Scientist: The starting design is a 65-residue minibinder against an OTU domain-containing protein from Strongyloidea.

The target sequence is MKKTAKSGNKQKQKETNAEIERLEREQALRHEREIAELKSQRGLDIVDIPPDGDCLYNAVANQLSRIKGFEQVCHLRRAAKYIREHKDDFIPFLESDDPLDEFEFEKYCHGVENESKDGGVWGGEPELNALSQSLERSIEVCNFAGFQYLIFGEQFNKTKPLIIVYHRHAYQLGAHYNSTAIRATS

The binder starts as SPFDEFAFILDLLKMMNEKKADEYEAIVAEVEAAGGSIEEAIRQLKERMKPKAFEILMRRYRQLQ

Predicted complex (target, then binder):
Amino acid sequence: MKKTAKSGNKQKQKETNAEIERLEREQALRHEREIAELKSQRGLDIVDIPPDGDCLYNAVANQLSRIKGFEQVCHLRRAAKYIREHKDDFIPFLESDDPLDEFEFEKYCHGVENESKDGGVWGGEPELNALSQSLERSIEVCNFAGFQYLIFGEQFNKTKPLIIVYHRHAYQLGAHYNSTAIRATS
Amino acid sequence: SPFDEFAFILDLLKMMNEKKADEYEAIVAEVEAAGGSIEEAIRQLKERMKPKAFEILMRRYRQLQ
């Protein structure tokens, strides 16, 4: 009993580890194919952005660094100003269902306006909308795993969009955004 | 697949409410595993999501079509 239980436990752990390694290899192969396809279909290279709580804003800043007139744009958490000015559009995204909770809304806005090290929160759908509107520029978010994309701020179609890539990590915490650049060597 | 499209959209939405986002992902995964249709997943999500959040989900889903 004791010997059998230990043997079964060790075998189960070994099988679990092998399955994890297999899934990681499969994900790596998919990743390589998706990178090649992005280059082929879209003419884009990925520009790596540090995987932290500011990655959305840093990816957008990287895009702006290559646009004439926007090279010095900072304070992208300025999206919080837009959110405060359009509160009714953002209340549905709050964790609390209480639309009268001014404290909850201000807590959210502080999470948008502060950097990750100062309690800032990771950005998604509402912040992408706010960024697009405040910058008056379309933002395309490409789903790396499926080559599908969403466009934020479609009305700003007179200029080329900012283009960032969303990565779903198979073995890492949280979602991640990278930037892109038009192909240098494809 | 329409299920992958929903997963993408739900990932972006979960930034405000991770616990509910995990619940929505589980619903979509269960419908897919059972061989159900995307329309069935849509009906179940509509019952669980706030109306505005569901409106945004569907707007994004239509954008991907």
């Amino acid at each position: 009993m004791k010997k059998t239980a230990k043997s079964g436990n060790k075998q189960k752990q070994k099988e679990t580890n092998a399955e994890i390694e297999r899934l990681e290899r499969e994900q790596a192969l998919r990743h390589e194919r998706e990178i090649a396809e992005l280059k082929s279909q879209r003419g884009l290279d990925i520009v790596d952005i540090p995987p932290d709580g500011d990655c959305l804003y840093n990816a957008v800043a990287n895009q702006l660094s290559r646009i004439k007139g926007f090279e010095q744009v900072c304070h992208l958490r300025r999206a919080a100003k837009y959110i405060r000015e359009h509160k009714d559009d953002f209340i549905p995204f709050l964790e609390s269902d209480d639309p009268l909770d001014e404290f909850e809304f201000e807590k959210y806005c502080h999470g948008v306006e502060n950097e990750s090290k100062d309690g800032g929160v990771w950005g998604g759908e509402p912040e992408l909308n706010a960024l697009s509107q405040s910058l008056e520029r379309s933002i395309e978010v490409c789903n790396f795993a499926g080559f599908q994309y969403l466009i934020f701020g479609e009305q700003f179609n007179k200029t080329k969009p900012l283009i960032i890539v969303y990565h779903r990590h198979a073995y890492q915490l949280g979602a991640h955004y990278n930037s892109t650049a038009i192909r240098a060597t494809s | 697949s329409p299920f992958d499209e929903f997963a993408f959209i739900l990932d972006l939405l979960k930034m405000m409410n991770e616990k509910k986002a995990d619940e929505y992902e589980a619903i979509v995964a269960e419908v897919e595993a059972a061989g159900g249709s995307i329309e069935e997943a849509i009906r179940q999500l509509k019952e669980r999501m706030k109306p505005k959040a569901f409106e945004i989900l569907m707007r994004r889903y239509r954008q991907l079509q």

How does it sit?

Colleague: Every structure and outcome here is computed, and none comes from a binding measurement. The binder's first helix sets F8 and L12 against a largely hydrophobic patch around target Y166, while binder D11 pairs with target R168. In the following loop, M15 and M16 reach target W122 and F93, respectively. The fourth helix lies along target L150, and its R60 forms a salt bridge with target E125.

Scientist: Do A to Y at position 7 and M to V at position 15 do anything to binding at all?

Colleague: Not really, the pair is predicted to be neutral. The tyrosine rests against target R168, which alanine only grazed. The shorter valine leaves target W122, G123 and G124 for P126. A gain may offset a loss, and the starting design stays.

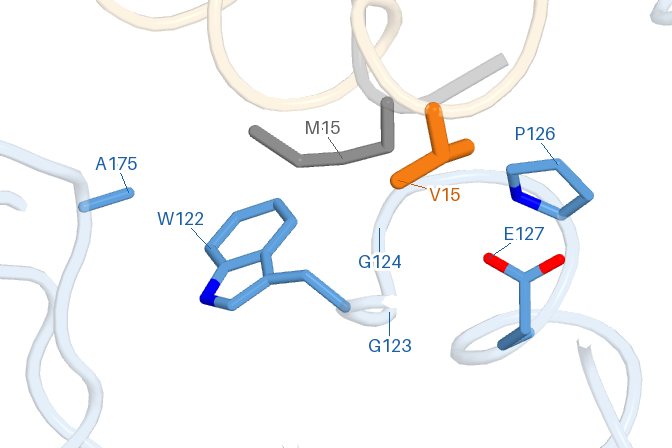
M to V at position 15, with the old side chain gray, the new one orange, and target residues including W122 and P126 blue. Throughout, dashed lines are the polar contacts of just the one model drawn; a bond that most other predictions lack is treated as absent in the text.

Scientist: True or false: D to Y at position 11 would cost the binder some binding.

Colleague: True, a loss is predicted. Aspartate forms a salt bridge with target R168 and a hydrogen bond with Y166. Tyrosine gives up both to lie against target W122, Y166, A175 and Y177. The added surface apparently cannot repay those polar interactions.

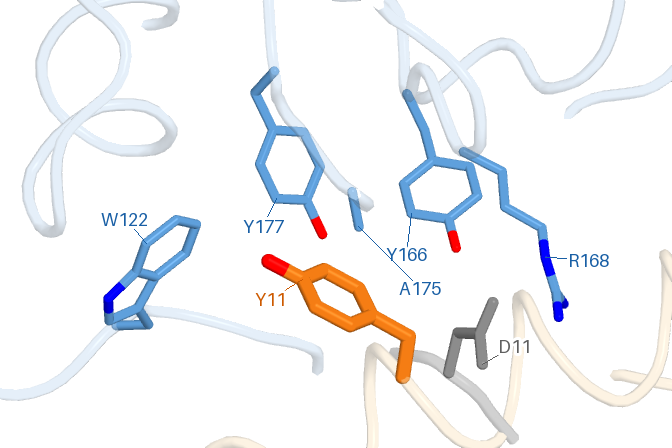
D to Y at position 11, beside target W122, Y166, R168 and Y177.

Scientist: Is binding impaired by Q to S at position 63?

Colleague: Yes, it's modelled as impaired. From the fourth helix, glutamine touches target L150 and hydrogen bonds to E154 and the I151 backbone. Serine, probably too short to span that gap, holds no lasting contact, and the binder shifts.

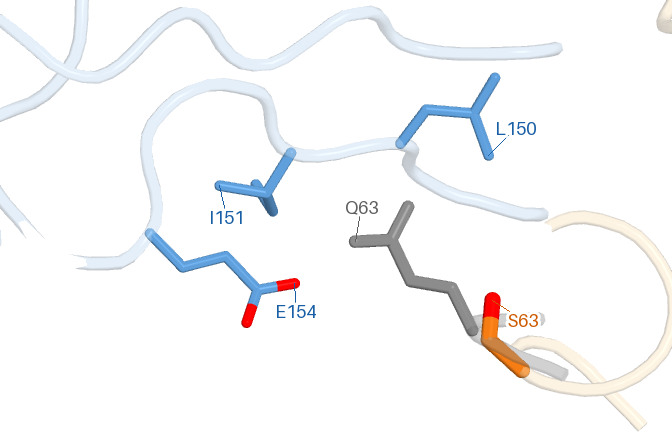
Q to S at position 63, with target L150, I151 and E154.

Scientist: Does the mutant with E to H at position 5 bind more tightly than the best design so far?

Colleague: No, about as tightly, by prediction. Both side chains lean on target Q148 from the first helix and hydrogen bond to it, so the negative charge seems dispensable.

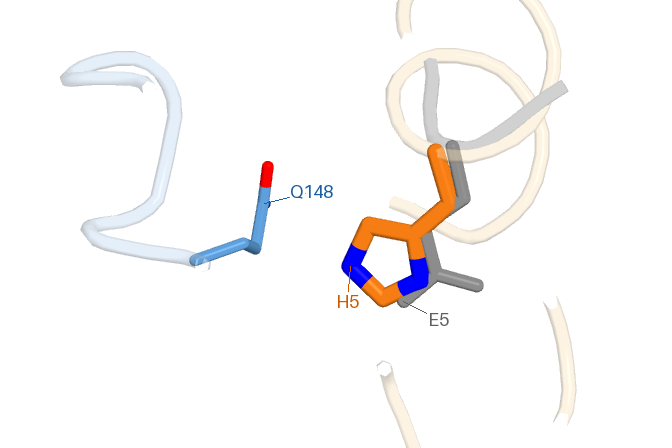
E to H at position 5, next to target Q148.

Scientist: Does L to S at position 64 do anything to binding?

Colleague: Not really, the computed effect is neutral. Leucine, near the end of the fourth helix, covers target Q148 and L150, whereas serine only brushes them. That packing appears to contribute little.

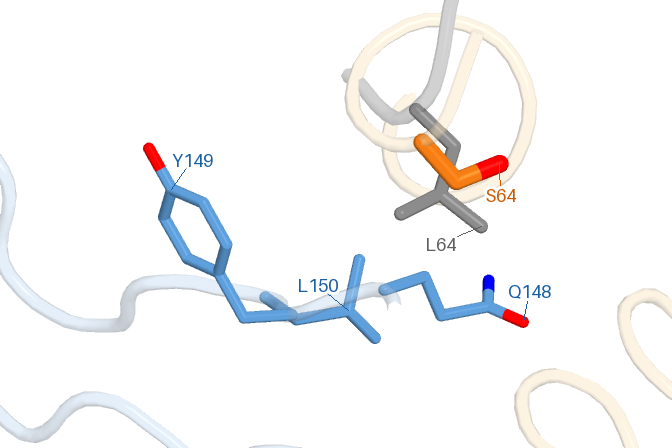
L to S at position 64, near target Q148, Y149 and L150.

Scientist: True or false: E to R at position 25 with L to I at position 64 would cost some binding.

Colleague: False; binding is expected to be retained. In the second helix, glutamate hardly reaches target R168, and arginine finds no stable partner. Isoleucine keeps leucine's contacts with target Q148 and L150, as suits a similar hydrophobic side chain. Neither replacement is kept.

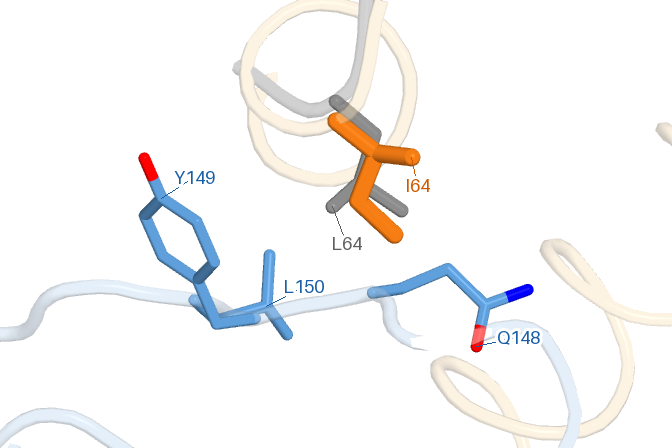
L to I at position 64, with target Q148, Y149 and L150.

Scientist: Is binding impaired by L to K at position 12 together with L to W at position 64?

Colleague: Yes, severely in the prediction, and the binder can no longer be placed reliably. Binder L12 had nestled against target Y166 and Y177, where burying a charged lysine would plausibly be costly. Position 64 tolerates serine and isoleucine, which points toward the lysine, but the much bulkier tryptophan could also be responsible.

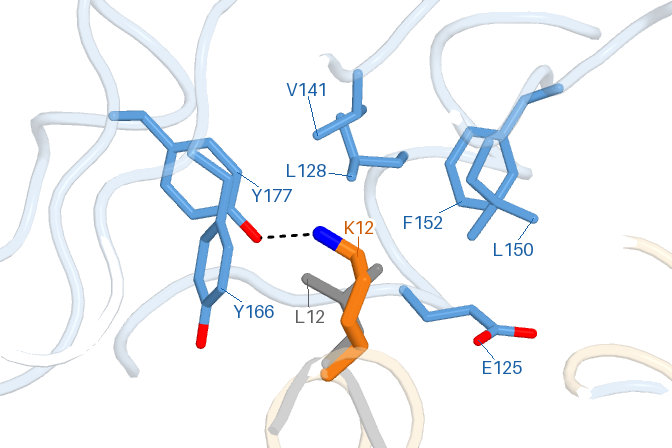
L to K at position 12, with target residues including E125, Y166 and Y177.

Scientist: Does the mutant with L to M at position 12 and Q to R at position 63 bind more tightly than the best design so far?

Colleague: No, it's predicted to bind less tightly. Methionine keeps the backbone hydrogen bond to target E125 and the contact with Y166, but trades Y177 for L150. Arginine forms a salt bridge with target E154 while losing glutamine's hold on L150 and the I151 backbone. Either trade could explain the decline.

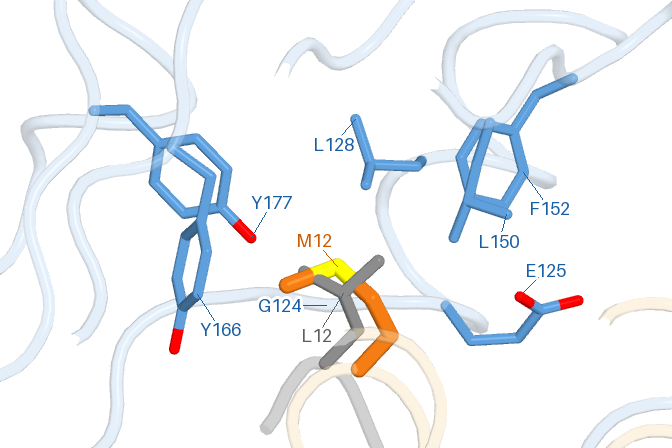
L to M at position 12, among target E125, L150, Y166 and Y177.

Scientist: Does F to A at position 8 do anything to binding at all?

Colleague: Yes, it strengthens predicted binding, and this mutant becomes the best design so far. Phenylalanine lay against target V141, N143, L150 and Y166; alanine merely skims A145. The binder settles differently, with its D11 reaching target F144 and its M15 taking over from L12 the backbone hydrogen bond to target E125. Removing the ring may allow a better overall fit.

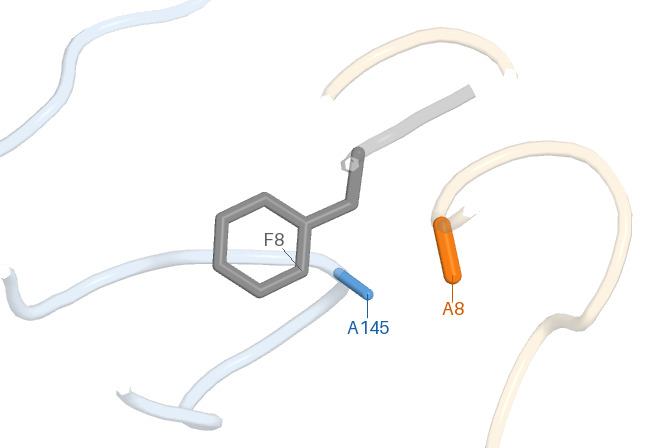
F to A at position 8, near target A145, with the old binder laid onto the new pose.

Scientist: True or false: adding D to E at position 11 and D to R at position 22 would cost some binding.

Colleague: True, modelled binding falls. Glutamate keeps the salt bridge to target R168 and hydrogen bonds to Y166, but drops aspartate's contacts with F144 and the A145 backbone. The binder moves, and its M15 loses the backbone bond to target E125. Position 22, in the second helix, has no consistent contact either way, though its charge reversal could act indirectly.

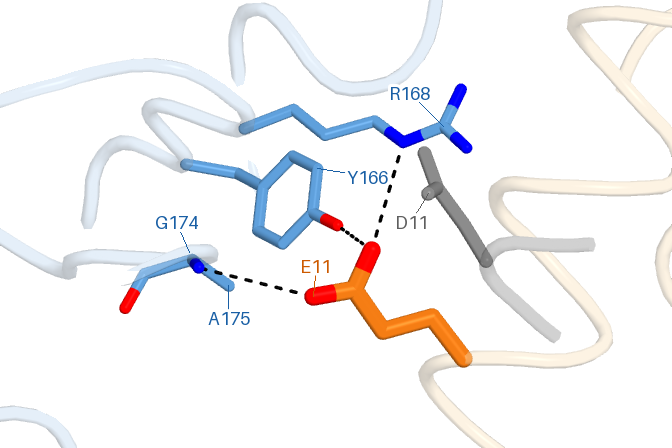
D to E at position 11, near target Y166 and R168, with the old binder overlaid on the new pose.

Scientist: Is binding impaired by M to H at position 16?

Colleague: Not at all; it's predicted to be enhanced, and the replacement is carried forward. At this loop position, methionine was resting on target F93. Histidine meets target L94 and Y108, hydrogen bonds to E127 and makes a backbone hydrogen bond with F93. A ring that both packs and hydrogen bonds seems to suit this mixed surface, though the pose also shifts, bringing binder A8 against target F144 and R168.

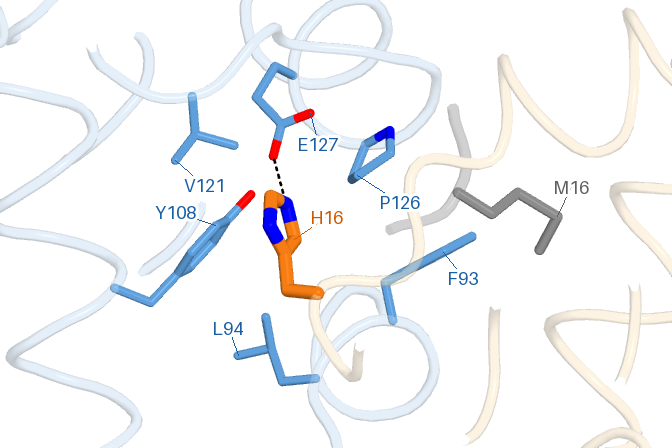
M to H at position 16, with target F93, L94, Y108 and E127, and the old binder superimposed on the new pose.

Scientist: Does the mutant with I to L at position 9 bind more tightly than that design?

Colleague: No, its computed binding is about equal, so isoleucine stays. Leucine gives up target F144 and only grazes L150. Nearby in the first helix, binder E5 gains a hydrogen bond to target Q148 and binder L13 meets target E125, perhaps compensating.

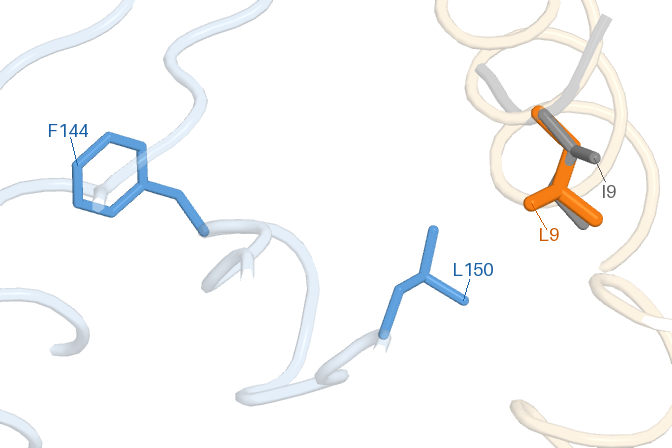
I to L at position 9, with target F144 and L150.

Scientist: Do K to F at position 50 and R to M at position 60 do anything to binding?

Colleague: Yes, they greatly weaken it in the prediction. Phenylalanine sits on target P92, which the loop's lysine scarcely reached. Methionine still touches target E125 and L150, but loses arginine's salt bridge to E125, hydrogen bond to the I151 backbone and contact with F152. Losing that network is the likelier cause, although the two replacements aren't separated.

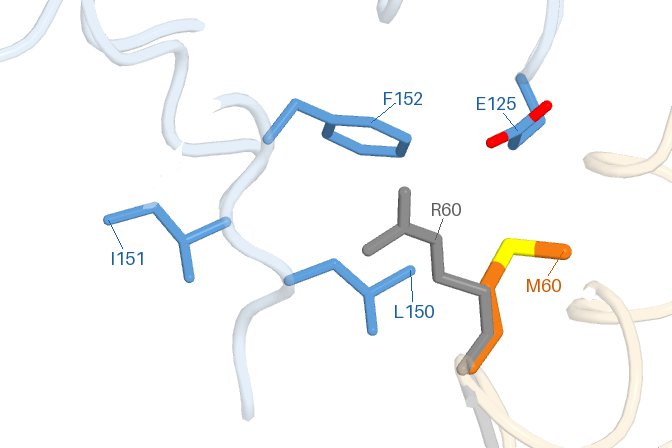
R to M at position 60, facing target E125, L150, I151 and F152.

Scientist: True or false: D to E at position 11 with K to F at position 14 would cost some binding.

Colleague: False; predicted binding improves, and both join the best design so far. Glutamate preserves the salt bridge to target R168. The loop's lysine lay along target W122, G123 and G124, hydrogen bonding to the W122 backbone, while phenylalanine turns to target F93. Binder L12 and L13 gain packing against target E125, though binder H16 loses its hold on target F93 and L94. Pairing aromatic rings may help, but neither replacement can take the credit alone.

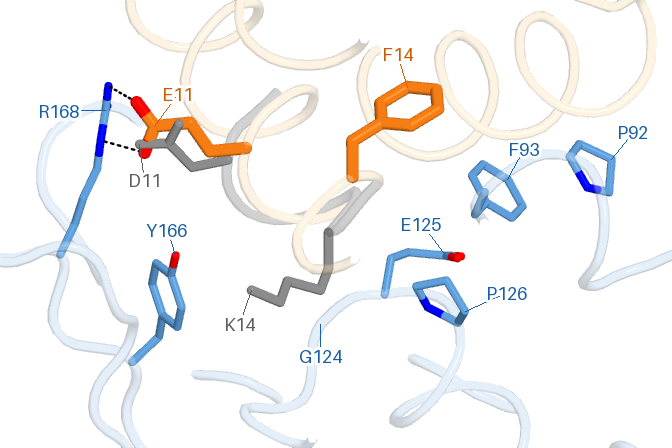
K to F at position 14 and D to E at position 11, with target F93, E125, Y166 and R168.

Scientist: Is binding impaired by L to N at position 13 plus K to R at position 50?

Colleague: Yes, it's expected to be badly impaired. Asparagine still touches target F93 and E125 and adds a hydrogen bond to E125. Arginine keeps lysine's salt bridge with target D97 and bonds to its backbone too. However, binder L12 loses target G124 and E125, and binder M15 loses target Y166. A polar side chain may suit the aromatic patch poorly, but the contacts don't fully explain so large a drop.

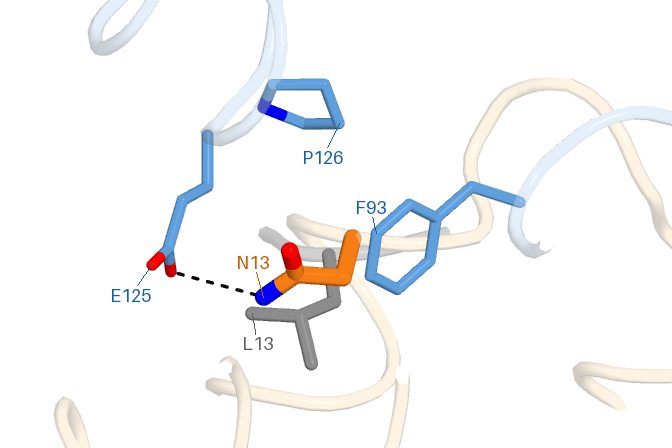
L to N at position 13, beside target F93, E125 and P126.

Scientist: Does the mutant with E to A at position 18 and R to Q at position 60 bind more tightly than the best design so far?

Colleague: No, far less tightly, by prediction. Position 18, in the second helix, makes no lasting contact in either form. Glutamine hydrogen bonds to target E125, but lacks arginine's salt bridge and its reach to L150, I151 and F152. That again suggests a need for arginine's length and charge, without isolating it.

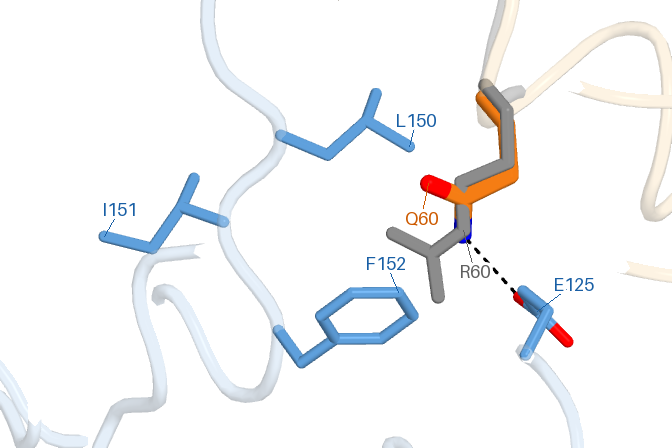
R to Q at position 60, with target E125, L150, I151 and F152.

Scientist: Which design is best overall?

Colleague: The one combining F to A at position 8, D to E at position 11, K to F at position 14 and M to H at position 16. It is predicted to bind far better than the start, with a confidently modelled interface.

Its sequence is SPFDEFAAILELLFMHNEKKADEYEAIVAEVEAAGGSIEEAIRQLKERMKPKAFEILMRRYRQLQ

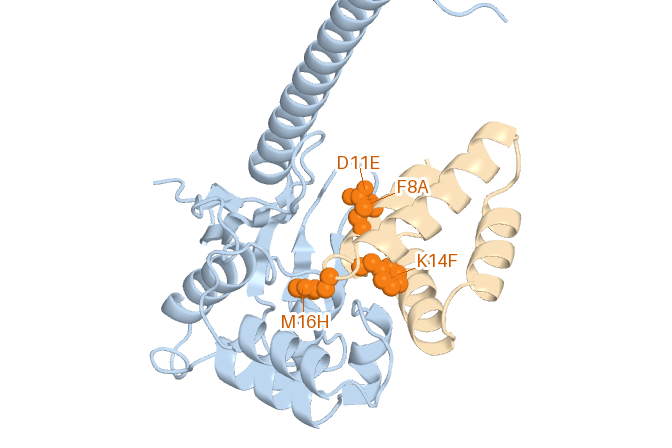
The whole final complex, with the target pale blue, the binder pale orange, and side chains that differ from the start as orange spheres.

Scientist: So what does this target want from a binder?

Colleague: In the first helix, the predictions favor a small side chain at position 8, against target F144, and an acidic one at 11, paired with target R168. They favor leucines at 12 and 13 around target E125, and histidine at 16, between target Y108 and E127. Phenylalanine at 14, against target F93, is favored in the company of glutamate at 11. In the fourth helix, they favor arginine at 60 for target E125 and glutamine at 63, both bonding to the target's I151 backbone. Binder positions 5, 9 and 64 tolerate some variation.

They argue against restoring the ring at 8, trading the acid at 11 for tyrosine, or shortening 63 to serine. From paired replacements, and so less certainly, they also discourage a charge at 12, a polar side chain at 13 and an uncharged one at 60. Extra packing or hydrogen bonds are no guarantee of better predicted binding when other contacts are lost in exchange.